Nanobody mutations against a bacterial dehydratase

The surface this nanobody covers is mostly helical and rich in acidic side chains, with a few valines and arginines among them. It belongs to a putative pterin-4-alpha-carbinolamine dehydratase from bacteria. Every structure and binding effect described here is a computational prediction, not a measurement.

Target sequence: MTTLAEHTCEPCSSNAQPMSKDEAQEQLKSLSQWQIVEHDGIMKLSRSFTFSDFASALAFTQRVGDVAEQAGHHPVITTEWGKTTVTWWSHAIKGLHRNDFILAARTDEVVE

Starting nanobody: QVQLVETGGGLVQPGGSLRLSCTASGFTDEIRYMRWVRQAPGKGLEWLSGIYRVINLITYADSVKGRFTISRDNAKNTLYLQMNSLQPDDTAVYFCAARTVRLNEYNNTVYRIYYWGQGTQVTVSS

Structure prediction before any mutation:
């Protein structure tokens, strides 16, 4: 049985349908520390990570950047003193794709 | 529950090369991250390189980029560090370290456990 982080990201065409709320909530069961948020009608997958200082939060930001570059798909990352927030969604479909859940799981792999 | 043993250290002349090995035993399927760290005499710990096993992401400290290469042989449960162009300031004890996770029934991480080897000495001297 492969973990979600081990799954291969698929190409996401602009014609793909975003996940329904029910589909996203079902997938979220494997990412219990993540939450679905909605901004301007767009569902997004978000988690905040806490650290002892800004330097640690920034180092984590760089590691998430490395995950994103490896995948060719990029999140919003907000870094502040002691906290980094990572938000995944698929801009082309204005919502959530299975890839966003895979990359959230990969983000969890780089937590120290 | 995981044991790490480093080998391959020794004495080498400046400009030389060494390959360090770190063999993992025990519950090695739980290992998610492995890394090399060194400690020069009288200095603190310096992270050098790491590999995130599940996603196969490799990272290096700027100080060793281009000279050191991390790699892994899954069949042998062994992590390698190929060190080239060694200089006297690379003299240190080199440690292998690993992070494991415990998962719940939904494959979510419950907690992380960190393991260290005992280290292997590398000395770069004429």
């Amino acid at each position: 049985m492969t973990t979600l982080a081990e799954h291969t990201c698929e190409p996401c065409s602009s014609n793909a349908q975003p996940m329904s709320k029910d589909e996203a909530q079902e997938q979220l069961k494997s990412l219990s520390q993540w939450q679905i948020v909605e901004h301007d009608g767009i569902m997004k997958l978000s988690r905040s990570f806490t650290f002892s200082d800004f330097a640690s939060a920034l180092a984590f930001t760089q590691r998430v950047g490395d995950v994103a570059e490896q995948a060719g798909h990029h999140p919003v990352i907000t870094t502040e003193w002691g906290k980094t927030t990572v938000t995944w969604w698929s801009h082309a479909i204005k919502g959530l794709h299975r890839n966003d859940f895979i990359l959230a799981a990969r983000t969890d792999e780089v937590v120290e | 529950q995981v044991q790490l043993v480093e080998t391959g250290g020794g004495l080498v002349q400046p400009g030389g090369s060494l390959r360090l090995s770190c063999t993992a035993s025990g519950f090695t399927d739980e290992i998610r991250y492995m890394r090399w760290v060194r400690q020069a005499p009288g200095k603190g710990l310096e992270w050098l390189s790491g590999i995130y096993r599940v996603i196969n992401l490799i990272t290096y400290a700027d100080s060793v980029k281009g000279r050191f290469t991390i790699s892994r042989d899954n069949a042998k449960n062994t992590l390698y560090l190929q060190m080239n162009s060694l200089q006297p300031d690379d003299t240190a004890v080199y440690f292998c370290a690993a992070r494991t996770v415990r998962l719940n029934e939904y494959n979510n991480t419950v907690y992380r456990i960190y393991y260290w080897g005992q280290g292997t000495q590398v000395t770069v001297s004429s």

Residues are numbered sequentially along each chain, not by an antibody scheme, and CDR1, CDR2 and CDR3 are the nanobody's binding loops. Each candidate is compared with the parent sequence, meaning the best design up to that point.

Candidate 1. True or false: with R32N in CDR1, the nanobody no longer binds as well as the parent sequence? Result: True, it is predicted to bind less well. R32 forms a salt bridge with target E109, which the shorter, neutral asparagine cannot make. That loss is a plausible cause, though the variant has no reliable pose to inspect.

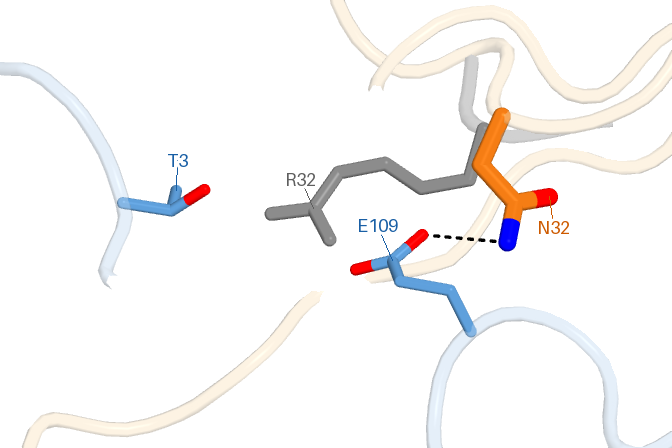
R32N near target T3 and E109, with the old side chain gray, the new one orange and target residues blue. Dashes in these pictures mark polar contacts in a single prediction; only those that persist from model to model count as bonds in the text.

Candidate 2. Does Y52R in CDR2 retain, exceed or fall short of the parent sequence's binding? Result: Predicted binding falls short. Y52 rests against target E109 and V110 and hydrogen-bonds to E112. Arginine suits the nearby acids in charge but probably cannot replace the ring's packing. Its own placement is uncertain.

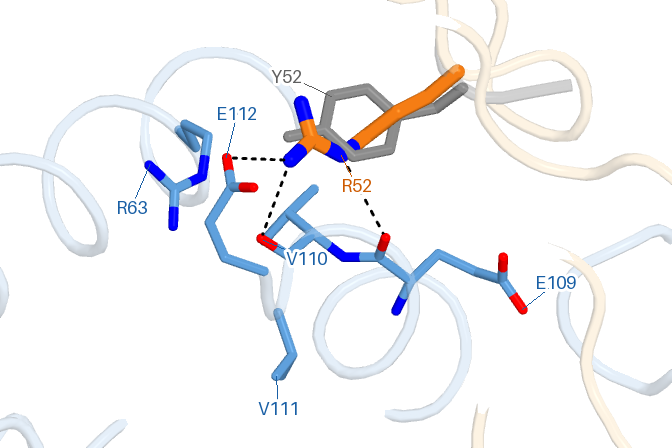
Y52R with target R63, E109, V110, V111 and E112.

Candidate 3. Would Y33R in CDR1 compromise the nanobody's hold? Result: Unlikely; the modelled hold stays about the same. Y33 only grazes target E112, whereas arginine forms a salt bridge with it. Binder R32 also gains a hydrogen bond to target T3, while binder N108 loses one to target S32. The changes may offset each other, and the mutation is not kept.

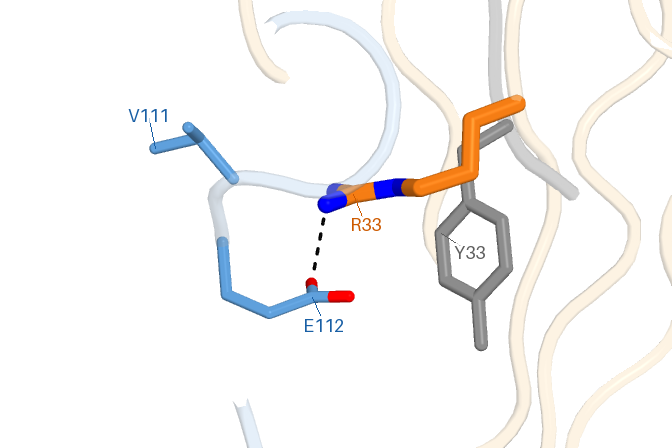
Y33R beside target V111 and E112.

Candidate 4. Does Y52Q in CDR2 raise, lower or preserve binding? Result: It lowers predicted binding sharply. Glutamine can hydrogen-bond, but it has no broad ring to lay against target E109 and V110. This explanation is tentative because the complex cannot be modelled with confidence.

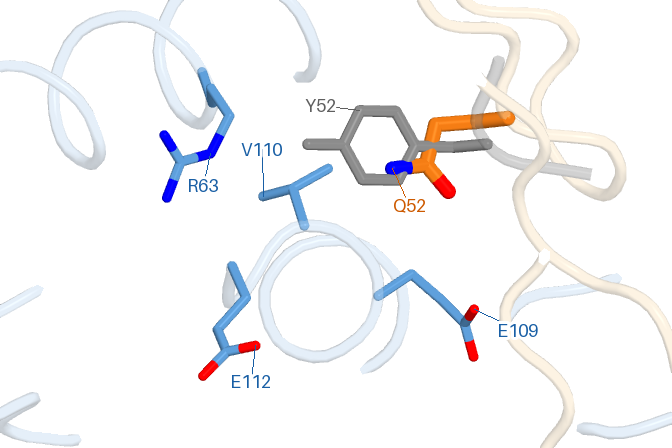
Y52Q with target R63, E109, V110 and E112.

Candidate 5. True or false: Y106D in CDR3 leaves the nanobody binding less well? Result: False; it is predicted to bind about as well. The tyrosine merely brushes target K29 and S30, and aspartate makes no lasting contact, so there seems little to lose. The parent sequence keeps its tyrosine.

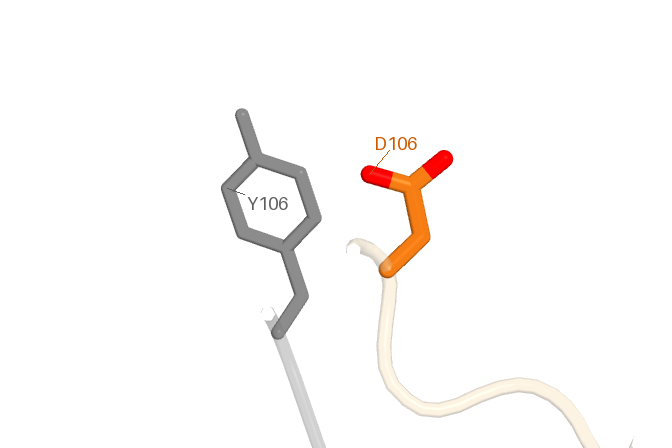
Y106D, with the old binder laid onto the new pose and no target residue close enough to draw.

Candidate 6. Does N104D in CDR3 match, exceed or fall short of the parent sequence? Result: It exceeds it in predicted binding and is carried forward. Neither side chain touches the target steadily, but nearby binder residues gain contacts. Y106 hydrogen-bonds through its backbone to target S30, N107 settles against target T3, and N108 bonds to the backbone of target S32. Aspartate may act indirectly by adjusting the loop's shape.

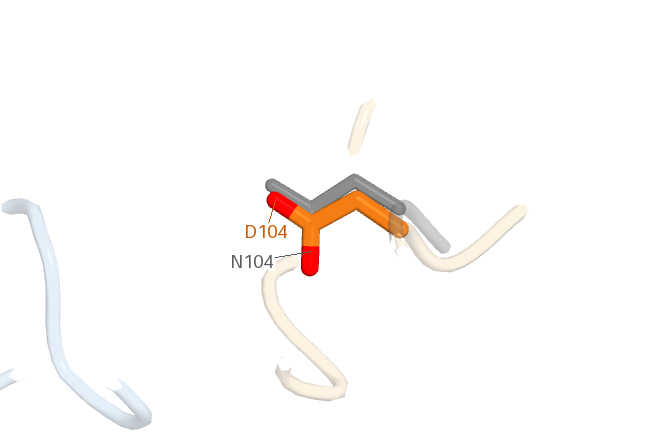
N104D, with no target residue near enough to show.

Candidate 7. Would I55V in CDR2 loosen the hold on the target? Result: Unlikely; the hold is predicted to tighten, and the mutation joins the parent sequence. Valine keeps isoleucine's backbone hydrogen bond to target Q70 and its packing against target R106, and adds packing against V67. Binder Y52 and L57 gain packing against target E112 and R63 respectively. Binder R112 gains a salt bridge to target E112, although binder R99 loses its bond to the backbone of target V111. The smaller side chain may let the loop sit more snugly.

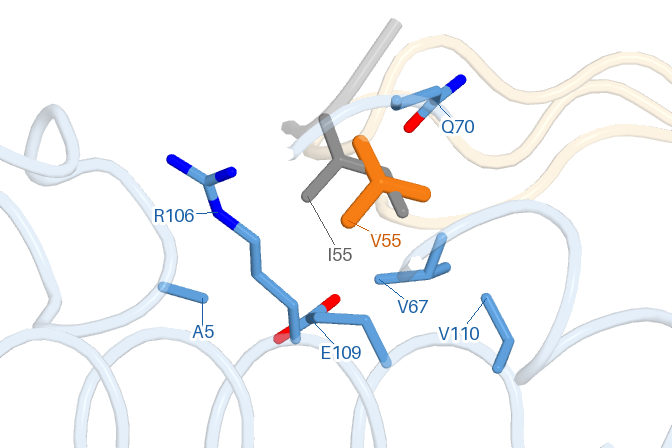
I55V among target A5, V67, Q70, R106, E109 and V110.

Candidate 8. Does N107G in CDR3 raise, lower or preserve binding? Result: It raises predicted binding and is kept. Glycine gives up asparagine's contact with target T3, and binder R99 loses a hydrogen bond to the backbone of target E109. These losses do not explain the gain, though glycine's flexibility might ease strain in the loop.

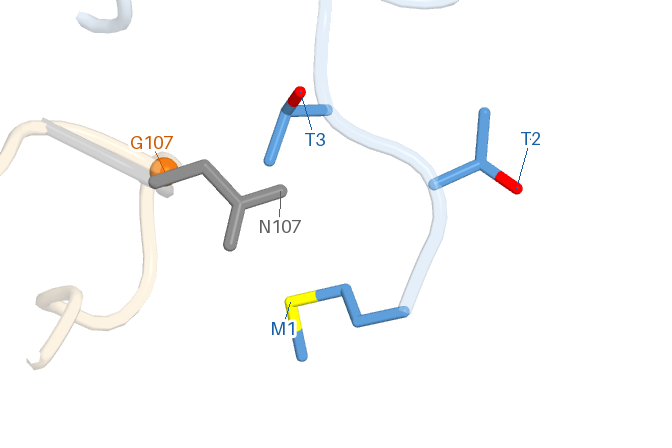
N107G near target M1, T2 and T3.

Candidate 9. True or false: with V54R in CDR2, binding drops below that of the parent sequence? Result: True, and the predicted drop is large. V54 nestles against target A5, E6 and E109. Arginine adds a salt bridge to E6 but loses A5. Binder V55 and R99 gain some packing, while binder Y106 loses its backbone bond to target S30. A compact nonpolar fit seems to matter more here than charge pairing.

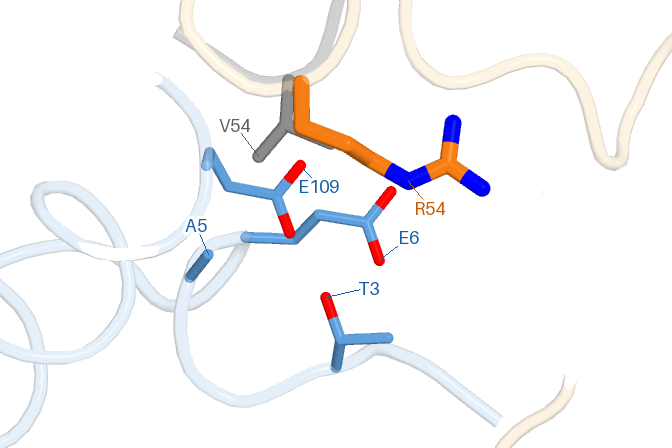
V54R with target T3, A5, E6 and E109.

Candidate 10. Does Y52K in CDR2 retain, exceed or fall short of the parent sequence's binding? Result: It is predicted to fall far short. Y52 now lies against target R63, E109, V110 and E112, and hydrogen-bonds to R63 and the E112 backbone. A slender, flexible lysine probably cannot serve all these partners, though no dependable structure is available to confirm this.

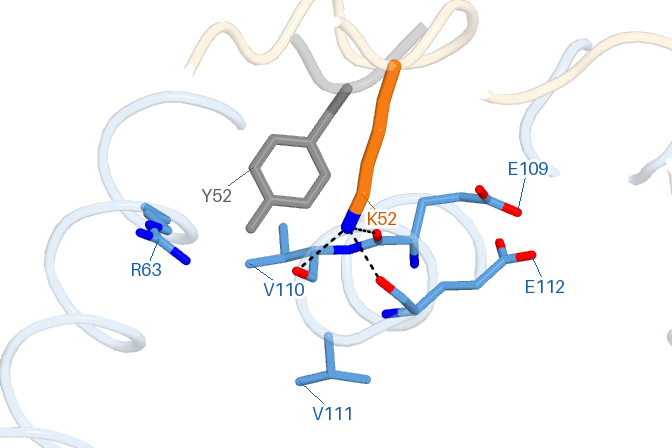
Y52K with target R63, E109, V110, V111 and E112.

Candidate 11. Would L103W in CDR3 compromise the hold? Result: Yes, the modelled hold is much weaker. Leucine scarcely reaches target T3, while tryptophan presses against it, and binder R32 gains a salt bridge to target E6. However, target E112 loses its salt bridge with binder R99, along with its packing and backbone bond with binder Y52. The bulky ring may shift the nanobody away from these contacts.

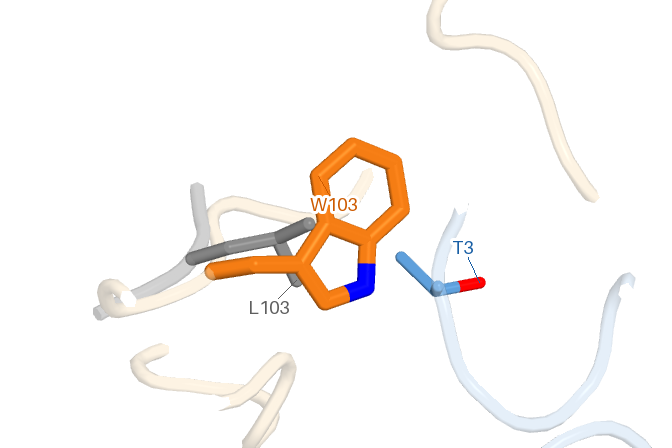
L103W beside target T3.

Candidate 12. Does N56Y in CDR2 strengthen, weaken or preserve binding? Result: It greatly weakens computed binding. N56 hydrogen-bonds through its backbone to target Q70, which tyrosine only skims. Binder V55 also loses its backbone bond to Q70, and binder R112 its packing against target E112. The larger side chain probably displaces the loop, which is how a mutation can break bonds made by the backbone.

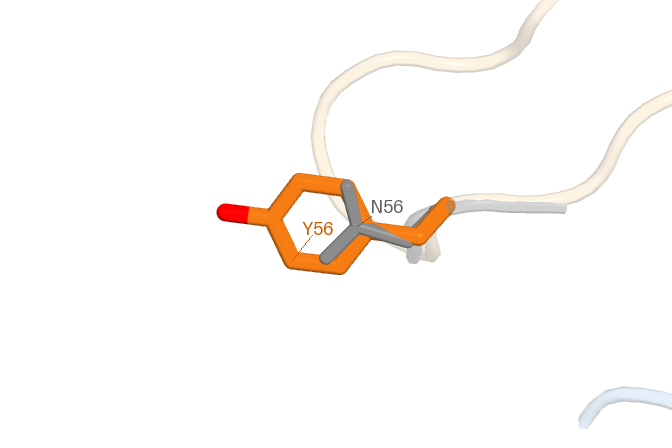
N56Y, with no target residue close enough to draw.

Candidate 13. True or false: R99H in CDR3 makes the nanobody bind less well? Result: True, predicted binding is far weaker. Arginine's salt bridge to target E112 gives way to a glancing contact with V111. Binder Y33 and Y52 pick up hydrogen bonds to E112, but Y52 loses its contacts with target E109 and the E112 backbone, and binder V55 loses its bond to target Q70. Histidine, shorter and mostly neutral, appears to lack the necessary reach and charge.

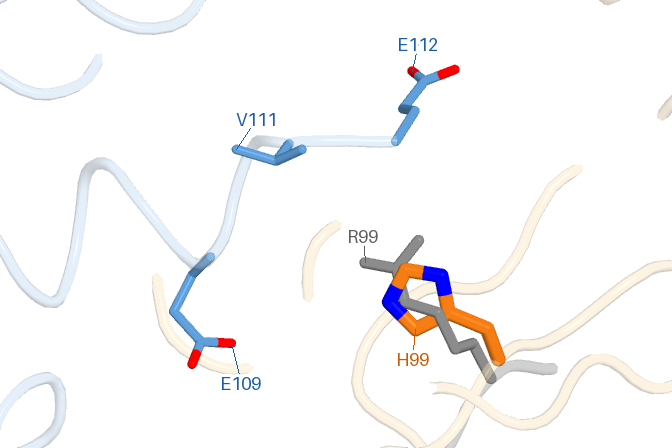
R99H with target E109, V111 and E112.

Candidate 14. Does Y52H in CDR2 equal, exceed or fall short of the parent sequence? Result: Its predicted binding falls far short. Histidine still meets target V110 and bonds to the E109 backbone, but lacks tyrosine's contacts with R63 and E112. Binder R99 and R112 both lose their salt bridges to target E112, with R99 bonding to the backbone of target V111 instead. A smaller aromatic ring apparently cannot span this site.

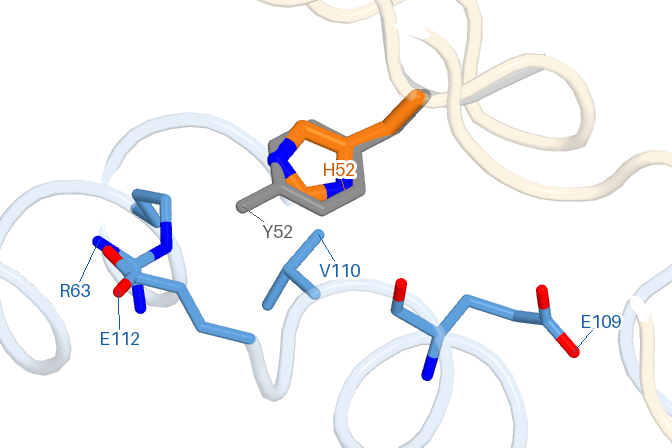
Y52H with target R63, E109, V110 and E112.

Candidate 15. Would V55T in CDR2 weaken the nanobody's grip? Result: Yes, it is predicted to weaken it severely. Threonine keeps valine's contacts with target V67, Q70 and R106 and adds hydrogen bonds to E109, so the contacts do not account for the drop. One possibility is that burying a hydroxyl costs more than those bonds repay.

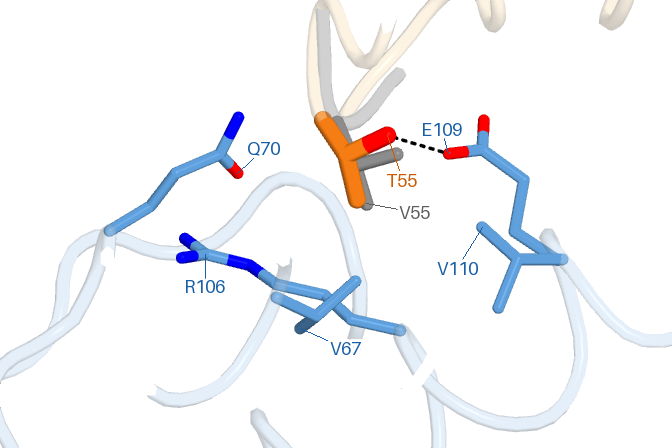
V55T among target V67, Q70, R106, E109 and V110.

Candidate 16. Does R99K in CDR3 raise, lower or preserve binding? Result: It lowers predicted binding. Lysine bonds to the backbone of target V111 instead of forming arginine's salt bridge with E112. Binder Y52 loses contacts with target E109 and the E112 backbone, and binder R112 no longer lies against E112. Positive charge alone seems insufficient without arginine's longer reach and forked tip.

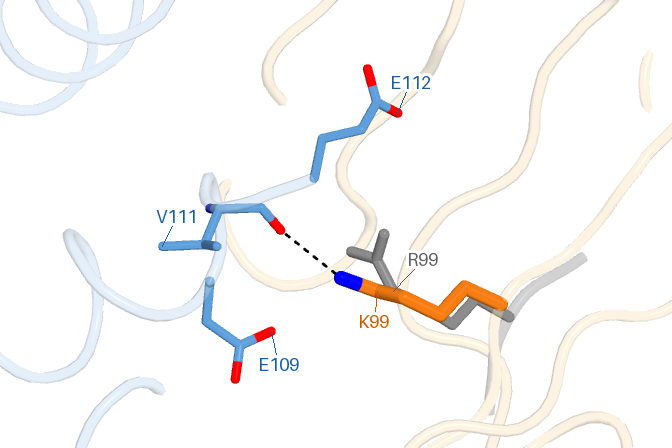
R99K with target E109, V111 and E112.

The best design overall is candidate 8, which carries I55V, N104D and N107G. It is predicted to bind far better than the starting nanobody, and its interface is modelled with confidence.

Final nanobody: QVQLVETGGGLVQPGGSLRLSCTASGFTDEIRYMRWVRQAPGKGLEWLSGIYRVVNLITYADSVKGRFTISRDNAKNTLYLQMNSLQPDDTAVYFCAARTVRLDEYGNTVYRIYYWGQGTQVTVSS

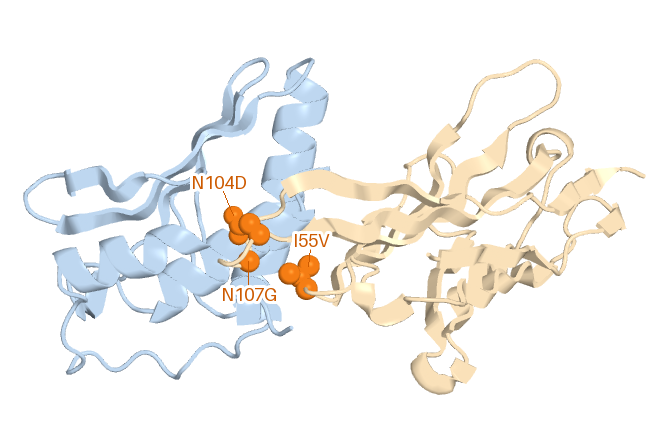
The final complex, with the target pale blue, the binder pale orange and the side chains that differ from the start as orange spheres.

What does this target want from a binder? The predictions favor a closely fitted CDR2, with tyrosine at 52, valine at 54 and 55, and asparagine at 56, where the backbone meets target Q70. They also favor arginine at binder positions 32 and 99, paired with target E109 and E112 respectively. In CDR3, binder Y106 and N108 meet the target from K29 to S32, while aspartate at 104 and glycine at 107 are favored despite making no steady contact.

The predictions argue against replacing binder Y52 with a basic or smaller polar residue, adding bulk at 54, 56 or 103, placing a hydroxyl at 55, or substituting even lysine at 99. Acidic as this surface is, an extra salt bridge does not by itself improve predicted binding, and preserving the fit around target Q70, E109 and E112 appears to matter more.